# Nanobody design against a SUF system NifU family Fe-S cluster assembly protein

Target, from the Microgenomates group: MLDRVYKDFLLDHYRNPRNNGHLKKKTHSASLYNAMCGDRIHLEILLSDDTVQDASFTGEGCVISTASASLLTSFIKNKKISELNNLTRKSMIDLVGIEVSPGRIKCLLLPYEALKKALE

Starting nanobody (both chains are numbered sequentially): QVQLVETGGGLVQPGGSLKLSCAASGSTFLINVMGWYRQAPGKQRELVATMIGVDGTYSEDSVKGRFTISRDNAKNTVYLQMNSLKPEDTAVYYCNAADNVRGRDQYWGQGTQVTVSS

Structure prediction before any mutation:
Amino acid sequence: MLDRVYKDFLLDHYRNPRNNGHLKKKTHSASLYNAMCGDRIHLEILLSDDTVQDASFTGEGCVISTASASLLTSFIKNKKISELNNLTRKSMIDLVGIEVSPGRIKCLLLPYEALKKALE
Amino acid sequence: QVQLVETGGGLVQPGGSLKLSCAASGSTFLINVMGWYRQAPGKQRELVATMIGVDGTYSEDSVKGRFTISRDNAKNTVYLQMNSLKPEDTAVYYCNAADNVRGRDQYWGQGTQVTVSS
């Protein structure tokens, strides 16, 4: 029951991605490209008082990378930068919550790697 | 380590309303599923309603339109508003929270009794 409900939730994030677009005001951004599958992401963040006030993304991606970006940008809003330091690759896999093949792991992690690059 | 504390159960007449609360404390950063199960005597525990991830919800068909789940993220609290209560809603209601990796029941509250009777 819960596994099916969670998969439907992920498909909704793919079909109706949250935060898809550009911020009116941003403080950090990064772009990454995955040459293996052609996926690309551009991530924008408004960071104020060490807190993520807003986040957005654009790009071309598969179901996994798009849903991952939608989830990640929604998850980090209102989080302090110190809380984001606890976000690891394992945490990102946990946030997406489905098993993926080794080749799909890079798709899943593309938004996370963009986040780490943006905050460097 | 996450602790869950339920409140709001009690005895109510058919057609009445109750609001359950579940407050989470401890290491709540990775909790992405938080909601309510119920268990009537002699029956299996069943999912009633849950918050999923950042913005998802689910409710079982038998409670849709009568029960509404909501969350106050500032308080790490999930609510179950139960309206138009029926005798068959009588059960112990358990708060449940889980991380995304398992999508499974990892943390449970002690349960709160809801009794719908004349």
């Amino acid at each position: 029951m819960l596994d099916r409900v969670y998969k439907d939730f992920l498909l909704d994030h793919y079909r109706n991605p949250r935060n898809n677009g550009h911020l009116k005001k941003k403080t950090h951004s990064a772009s990454l490209y995955n040459a293996m599958c052609g996926d690309r992401i551009h991530l924008e963040i408004l960071l104020s008082d060490d807190t993520v006030q807003d986040a957005s993304f654009t790009g071309e991606g598969c179901v996994i990378s798009t849903a991952s970006a939608s989830l990640l940008t929604s998850f980090i809003k209102n989080k302090k930068i110190s809380e984001l330091n606890n976000l690891t690759r394992k945490s990102m896999i946990d946030l997406v919550g489905i098993e993926v093949s080794p080749g799909r792991i890079k798709c899943l992690l593309l938004p996370y790697e963009a986040l780490k690059k943006a905050l460097e | 380590q996450v602790q869950l504390v339920e409140t709001g159960g009690g005895l109510v007449q058919p057609g009445g309303s109750l609001k359950l609360s579940c407050a989470a404390s401890g290491s709540t950063f990775l909790i992405n599923v938080m909601g309510w199960y119920r268990q009537a005597p002699g029956k299996q525990r069943e999912l009633v309603a849950t918050m999923i991830g950042v913005d998802g919800t689910y409710s079982e068909d038998s409670v849709k339109g009568r029960f509404t789940i909501s969350r106050d993220n500032a308080k790490n609290t999930v609510y179950l508003q139960m309206n138009s209560l029926k005798p068959e809603d009588t059960a112990v209601y358990y708060c449940n929270a889980a991380d995304n990796v398992r999508g499974r029941d990892q943390y449970w509250g002690q349960g709160t009794q809801v009794t719908v009777s004349s």

All structures and effects reported here are computed predictions, not measurements.

1. Following R102L in CDR3, predicted binding to the target is essentially unaltered. The binder's Arg102 only grazes target Asp3, while leucine rests against target Ile98 and Glu99. The new contact brings no clear benefit, and the starting design remains the template.

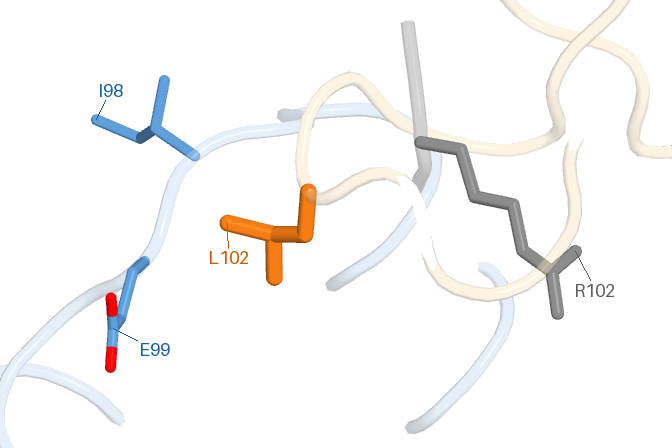
R102L near target Ile98 and Glu99, with the old side chain gray, the new one orange and target residues blue. In every panel, a dashed line is a polar contact in that particular model; the text follows the consensus of the predictions, so the two can differ.

2. The complex formed with I52L/D99V is likely tighter than with the template. In CDR2, Leu52 keeps isoleucine's contacts with target Val5 and Phe9 but gives up Tyr6. In CDR3, Val99 meets target Asp94, where aspartate had no stable partner. Removing a negative charge near Asp94 may help, though neither swap is tested alone. Both enter the template.

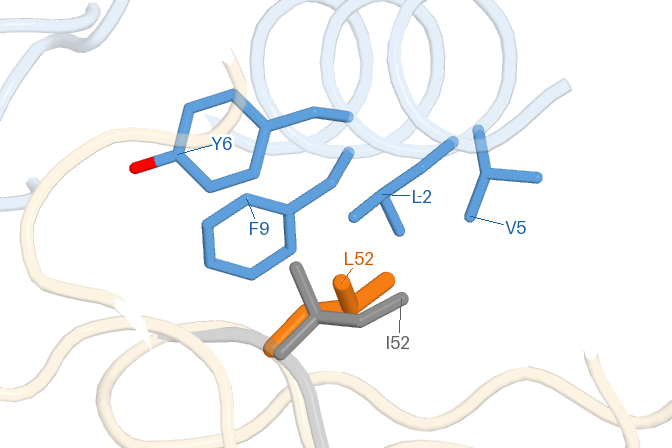
I52L beside target Leu2, Val5, Tyr6 and Phe9.

3. As a variant of the template, G53N is predicted to be a stronger binder. Gly53 in CDR2 hardly reaches target Phe9. Asparagine fits against Phe9 and Leu71 and hydrogen bonds to the target's Tyr6 and Leu95 backbone. Its amide probably suits this spot by filling space while satisfying polar groups among greasy neighbors. The swap is carried forward.

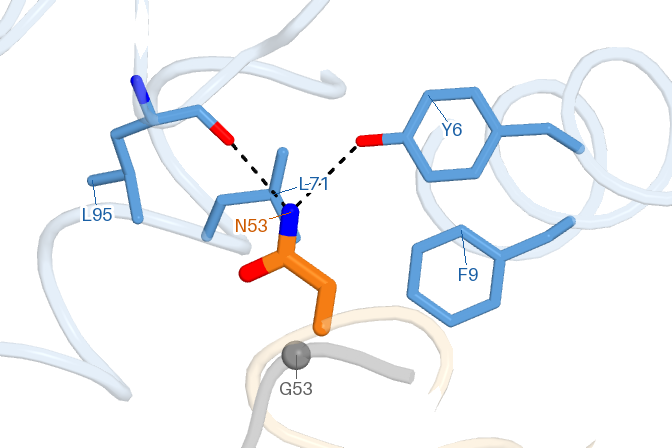
G53N among target Tyr6, Phe9, Leu71 and Leu95.

4. Following F29N in CDR1, modelled binding is about the same. The binder's Phe29 lies against target Phe75, Lys79, Glu83, Leu84 and Asn86, whereas asparagine finds no lasting contact. The pose shifts, and new contacts from the binder's Leu30, Asn32 and Val33 may compensate. The template is unchanged.

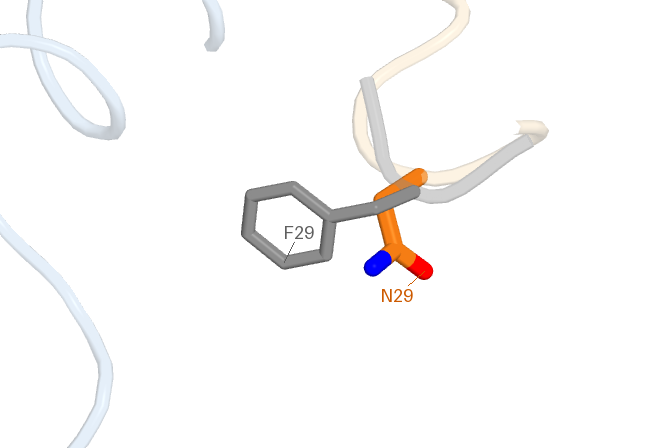
F29N, with the old binder overlaid on the new pose and no target residue close enough to draw.

5. The complex bearing N53I is likely looser than with the template. Isoleucine touches target Phe9, Phe75 and Leu95, but cannot make asparagine's hydrogen bonds to Tyr6 and the Leu95 backbone. Hydrophobic contact seems a poor substitute for them, and Asn53 stays.

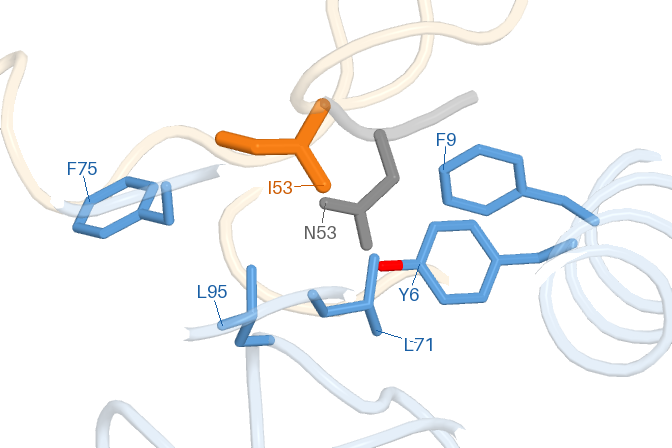
N53I among target Tyr6, Phe9, Leu71, Phe75 and Leu95.

6. As a variant, L30Q/G56A is predicted to be a much weaker binder. In CDR1, Gln30 only brushes target Phe75 and Ser91, much as leucine did. In CDR2, Ala56 presses on target Phe9, which glycine scarcely reached, and the binder's Asn53 loses its bond to Tyr6. The added methyl may disturb the loop, but the two effects cannot be separated. Neither swap is kept.

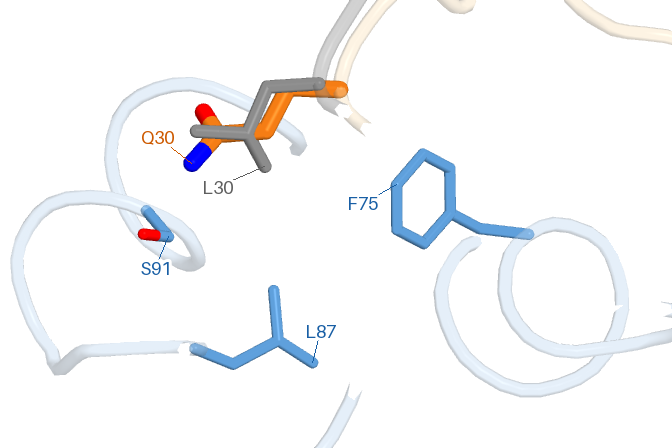
L30Q near target Phe75, Leu87 and Ser91.

7. Following V54I/R102Q, predicted binding is little changed. The pose shifts, and CDR2 residue 54 trades target Ser74 and Phe75 for His13 and Leu71. Arg102 had a salt bridge to target Asp3, contact with Tyr6 and a hydrogen bond to the Gly97 backbone; glutamine instead hydrogen bonds to Asp3 and the Glu99 backbone. These exchanges appear to balance, and the template stands.

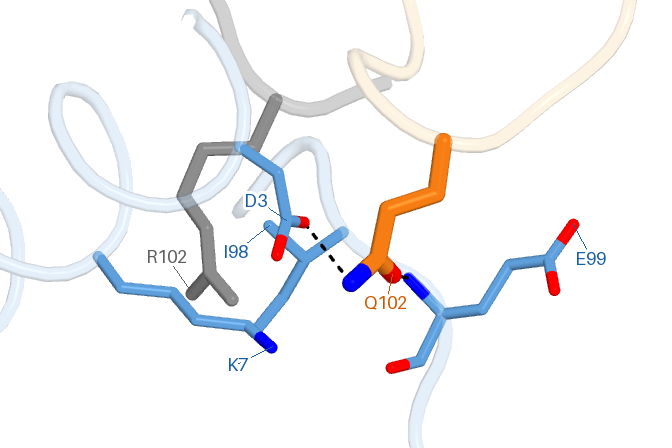
R102Q near target Asp3, Lys7, Ile98 and Glu99, with the old binder overlaid on the new pose.

8. The complex bearing F29H is likely about as tight as with the template. Despite its ring, histidine holds none of phenylalanine's contacts around target Phe75 and Lys79. The pose moves, and the binder's Leu30 and Asn32 engage target Asp94. Phe29 is retained, although it appears replaceable.

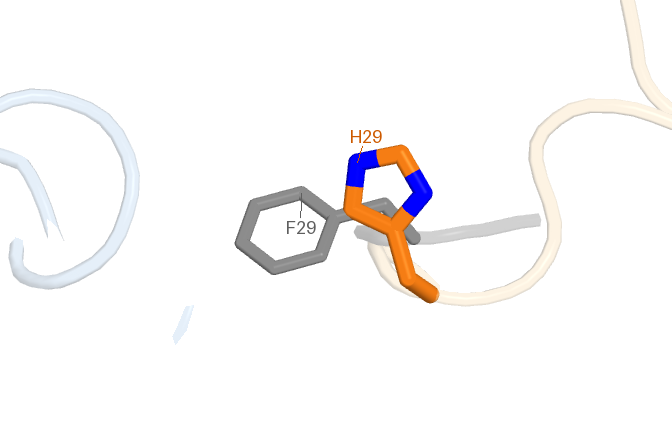
F29H, with the old binder overlaid on the new pose and no target residue near enough to show.

9. As a variant, N53I/R102L is expected to be a weaker binder. Ile53 contacts target Tyr6, Phe9, Phe75 and Leu95 without asparagine's hydrogen bonds. Leu102 gives up arginine's partners for target Ile98 and Glu99. Since N53I is also unfavorable alone, it probably accounts for the decline. The pair is dropped.

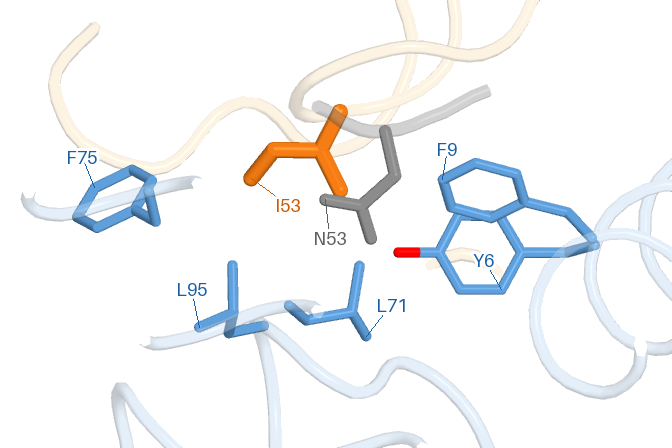
N53I surrounded by target Tyr6, Phe9, Leu71, Phe75 and Leu95.

10. Following Y58M in CDR2, predicted binding is greatly reduced. Tyrosine covers target Leu2 and Val5, while methionine lies against Val5, Asp8 and Phe9 in a shifted pose. The binder's Leu52 loses Val5, and Asn53 loses its bond to Tyr6. The rigid ring may hold CDR2 in place on this helix better than a flexible chain can. Tyr58 stays.

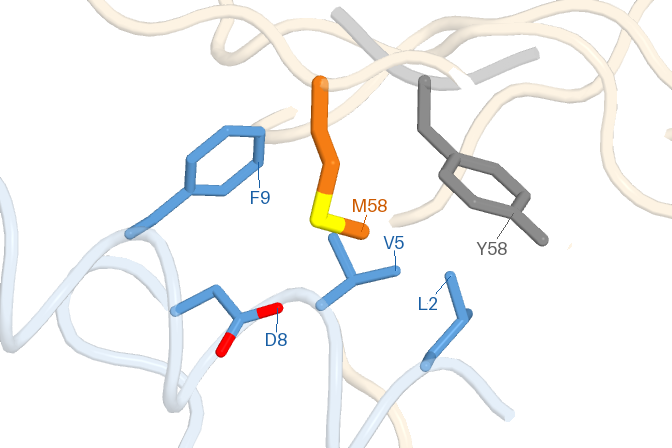
Y58M beside target Leu2, Val5, Asp8 and Phe9.

11. The complex bearing D55N in CDR2 is likely looser than with the template. Aspartate forms a salt bridge with target Arg18 and a hydrogen bond to His13. Asparagine loses both and merely skims Ser74, while neighboring binder residue Asn53 loses Tyr6 and Leu71. The two side chains are similar in size, so the negative charge is probably what matters. Asp55 is kept.

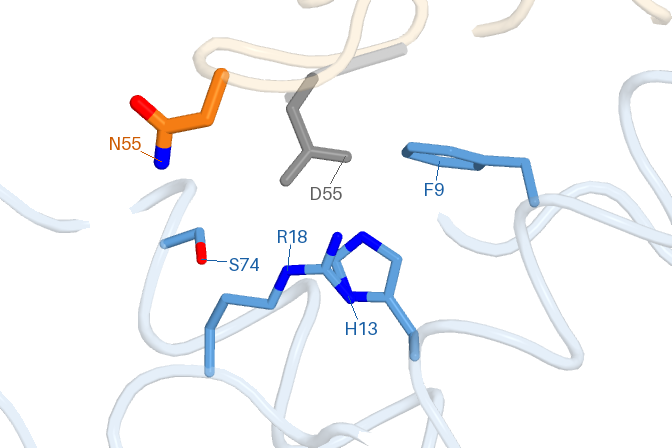
D55N near target Phe9, His13, Arg18 and Ser74.

12. As a variant, N53L/N100Y is predicted to be a far weaker binder. Asn53 in CDR2 and Asn100 in CDR3 each hydrogen bond to target Tyr6 and the Leu95 backbone. After the swaps the pose shifts, Leu53 has no stable contact, and Tyr100 leans on target Asp94. Dismantling this shared network likely explains the loss, though each swap's share is unknown. The template keeps both asparagines.

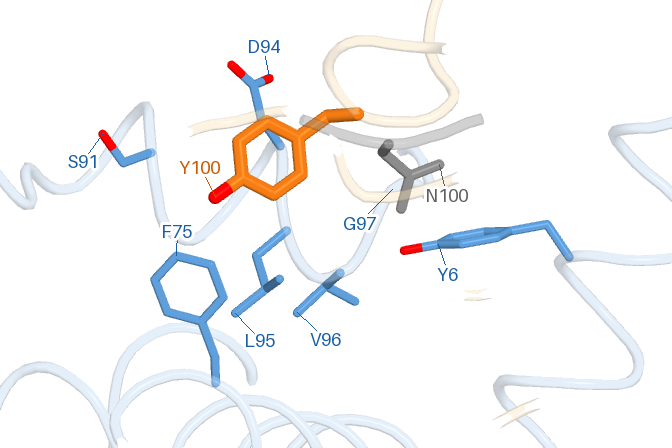
N100Y with target Tyr6, Phe75, Ser91 and Asp94 through Gly97.

13. Following L52I/R102Y, modelled binding is sharply reduced. Ile52 keeps target Phe9 but exchanges Val5 for Tyr6. Tyr102 hydrogen bonds to target Asp3 and touches Gly97, without arginine's salt bridge or Tyr6 contact. The binder's Asn53 loses both hydrogen bonds, a plausible cause that cannot be assigned to either swap alone. Neither is adopted.

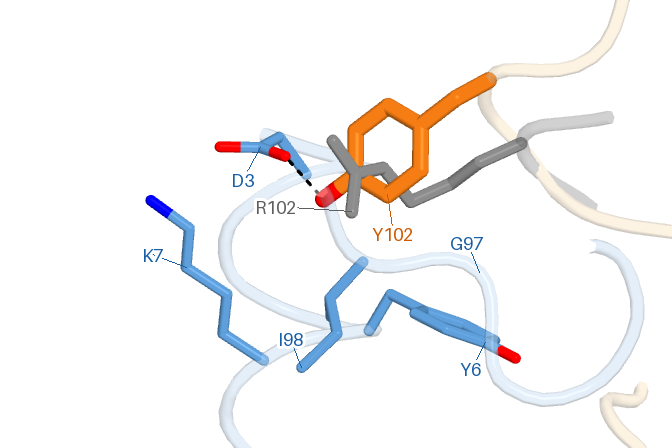
R102Y near target Asp3, Tyr6, Lys7, Gly97 and Ile98.

14. The complex bearing D105W in CDR3 is likely no different in strength. Neither aspartate nor tryptophan contacts the target consistently. Elsewhere, the binder's Asn32 gains hydrogen bonds to the target backbone at Asp94 and Leu95, while Phe29 loses part of its patch, perhaps an even trade. The template is unchanged.

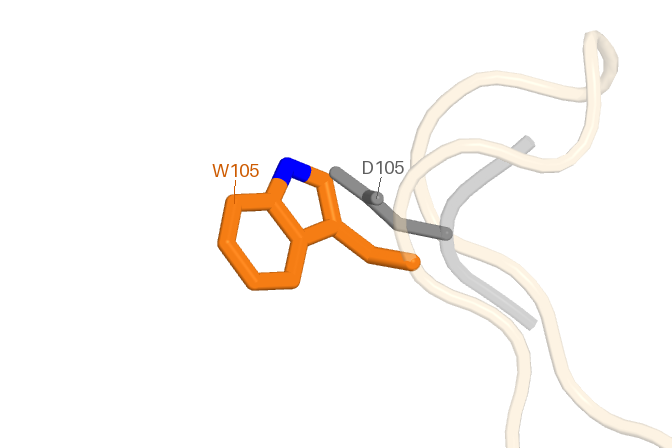
D105W, with the old binder overlaid on the new pose and no target residue within drawing range.

15. As a variant, V54W is expected to be a much weaker binder. Valine nestles against target Ser74 and Phe75, but tryptophan makes no stable contact, and the binder's Leu52, Asn53 and Tyr58 all lose interactions. The indole is probably too bulky for a site that accepted isoleucine in variant 7. Val54 stays.

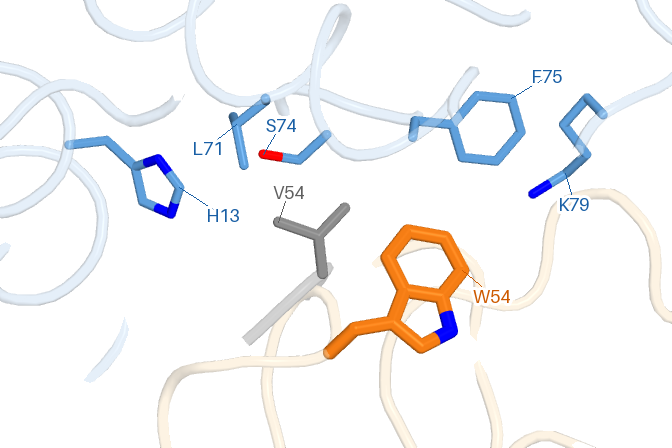
V54W near target His13, Leu71, Ser74, Phe75 and Lys79.

16. Following R102L on the current template, predicted binding is enhanced. Leucine gives up arginine's salt bridge to target Asp3 and hydrogen bond to the Gly97 backbone, and settles against Leu2 and Tyr6. In variants 1 and 9, which lack Asn53, it lies by Ile98 and Glu99 instead. Its benefit therefore seems to depend on the surrounding residues letting it reach this hydrophobic patch. The swap is kept.

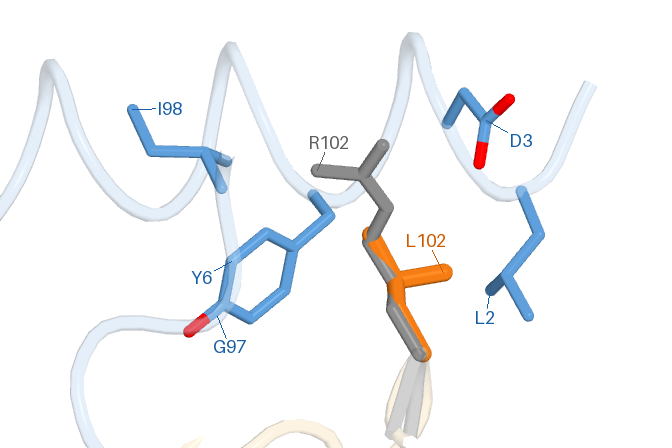
R102L among target Leu2, Asp3, Tyr6, Gly97 and Ile98.

The best design overall carries I52L/G53N/D99V/R102L and is predicted to bind far better than the start, with a confidently modelled interface.

Final nanobody: QVQLVETGGGLVQPGGSLKLSCAASGSTFLINVMGWYRQAPGKQRELVATMLNVDGTYSEDSVKGRFTISRDNAKNTVYLQMNSLKPEDTAVYYCNAAVNVLGRDQYWGQGTQVTVSS

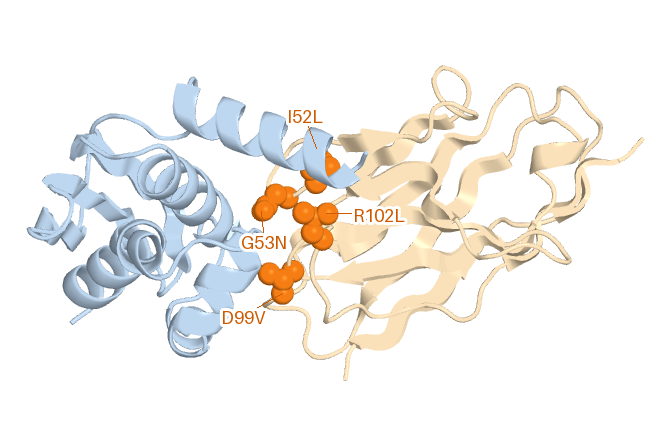
The final complex, with the target pale blue, the binder pale orange and side chains that differ from the start as orange spheres.

The predictions favor a binder that covers the target's N-terminal helix at Leu2, Val5, Tyr6 and Phe9 with hydrophobic side chains: Leu52, an aromatic Tyr58 and, in the right context, Leu102. Beside these, they favor small amides at binder positions 53 and 100, hydrogen bonding to target Tyr6 and the Leu95 backbone, with the evidence clearest for Asn53. Position 55 is best served by a negative charge facing target Arg18 and His13, and position 54 by a compact aliphatic residue near Leu71, Ser74 and Phe75. Val99 supplies an uncharged contact with target Asp94 and Leu95, although its separate contribution is untested.

Binder positions 29 and 105 appear tolerant. The predictions disfavor hydrophobic replacements for Asn53, great bulk at 54, loss of charge at 55 and methionine in place of the ring at 58. Every variant predicted to bind more weakly loses at least one of Asn53's hydrogen bonds, so swaps that disturb them are the main thing to avoid.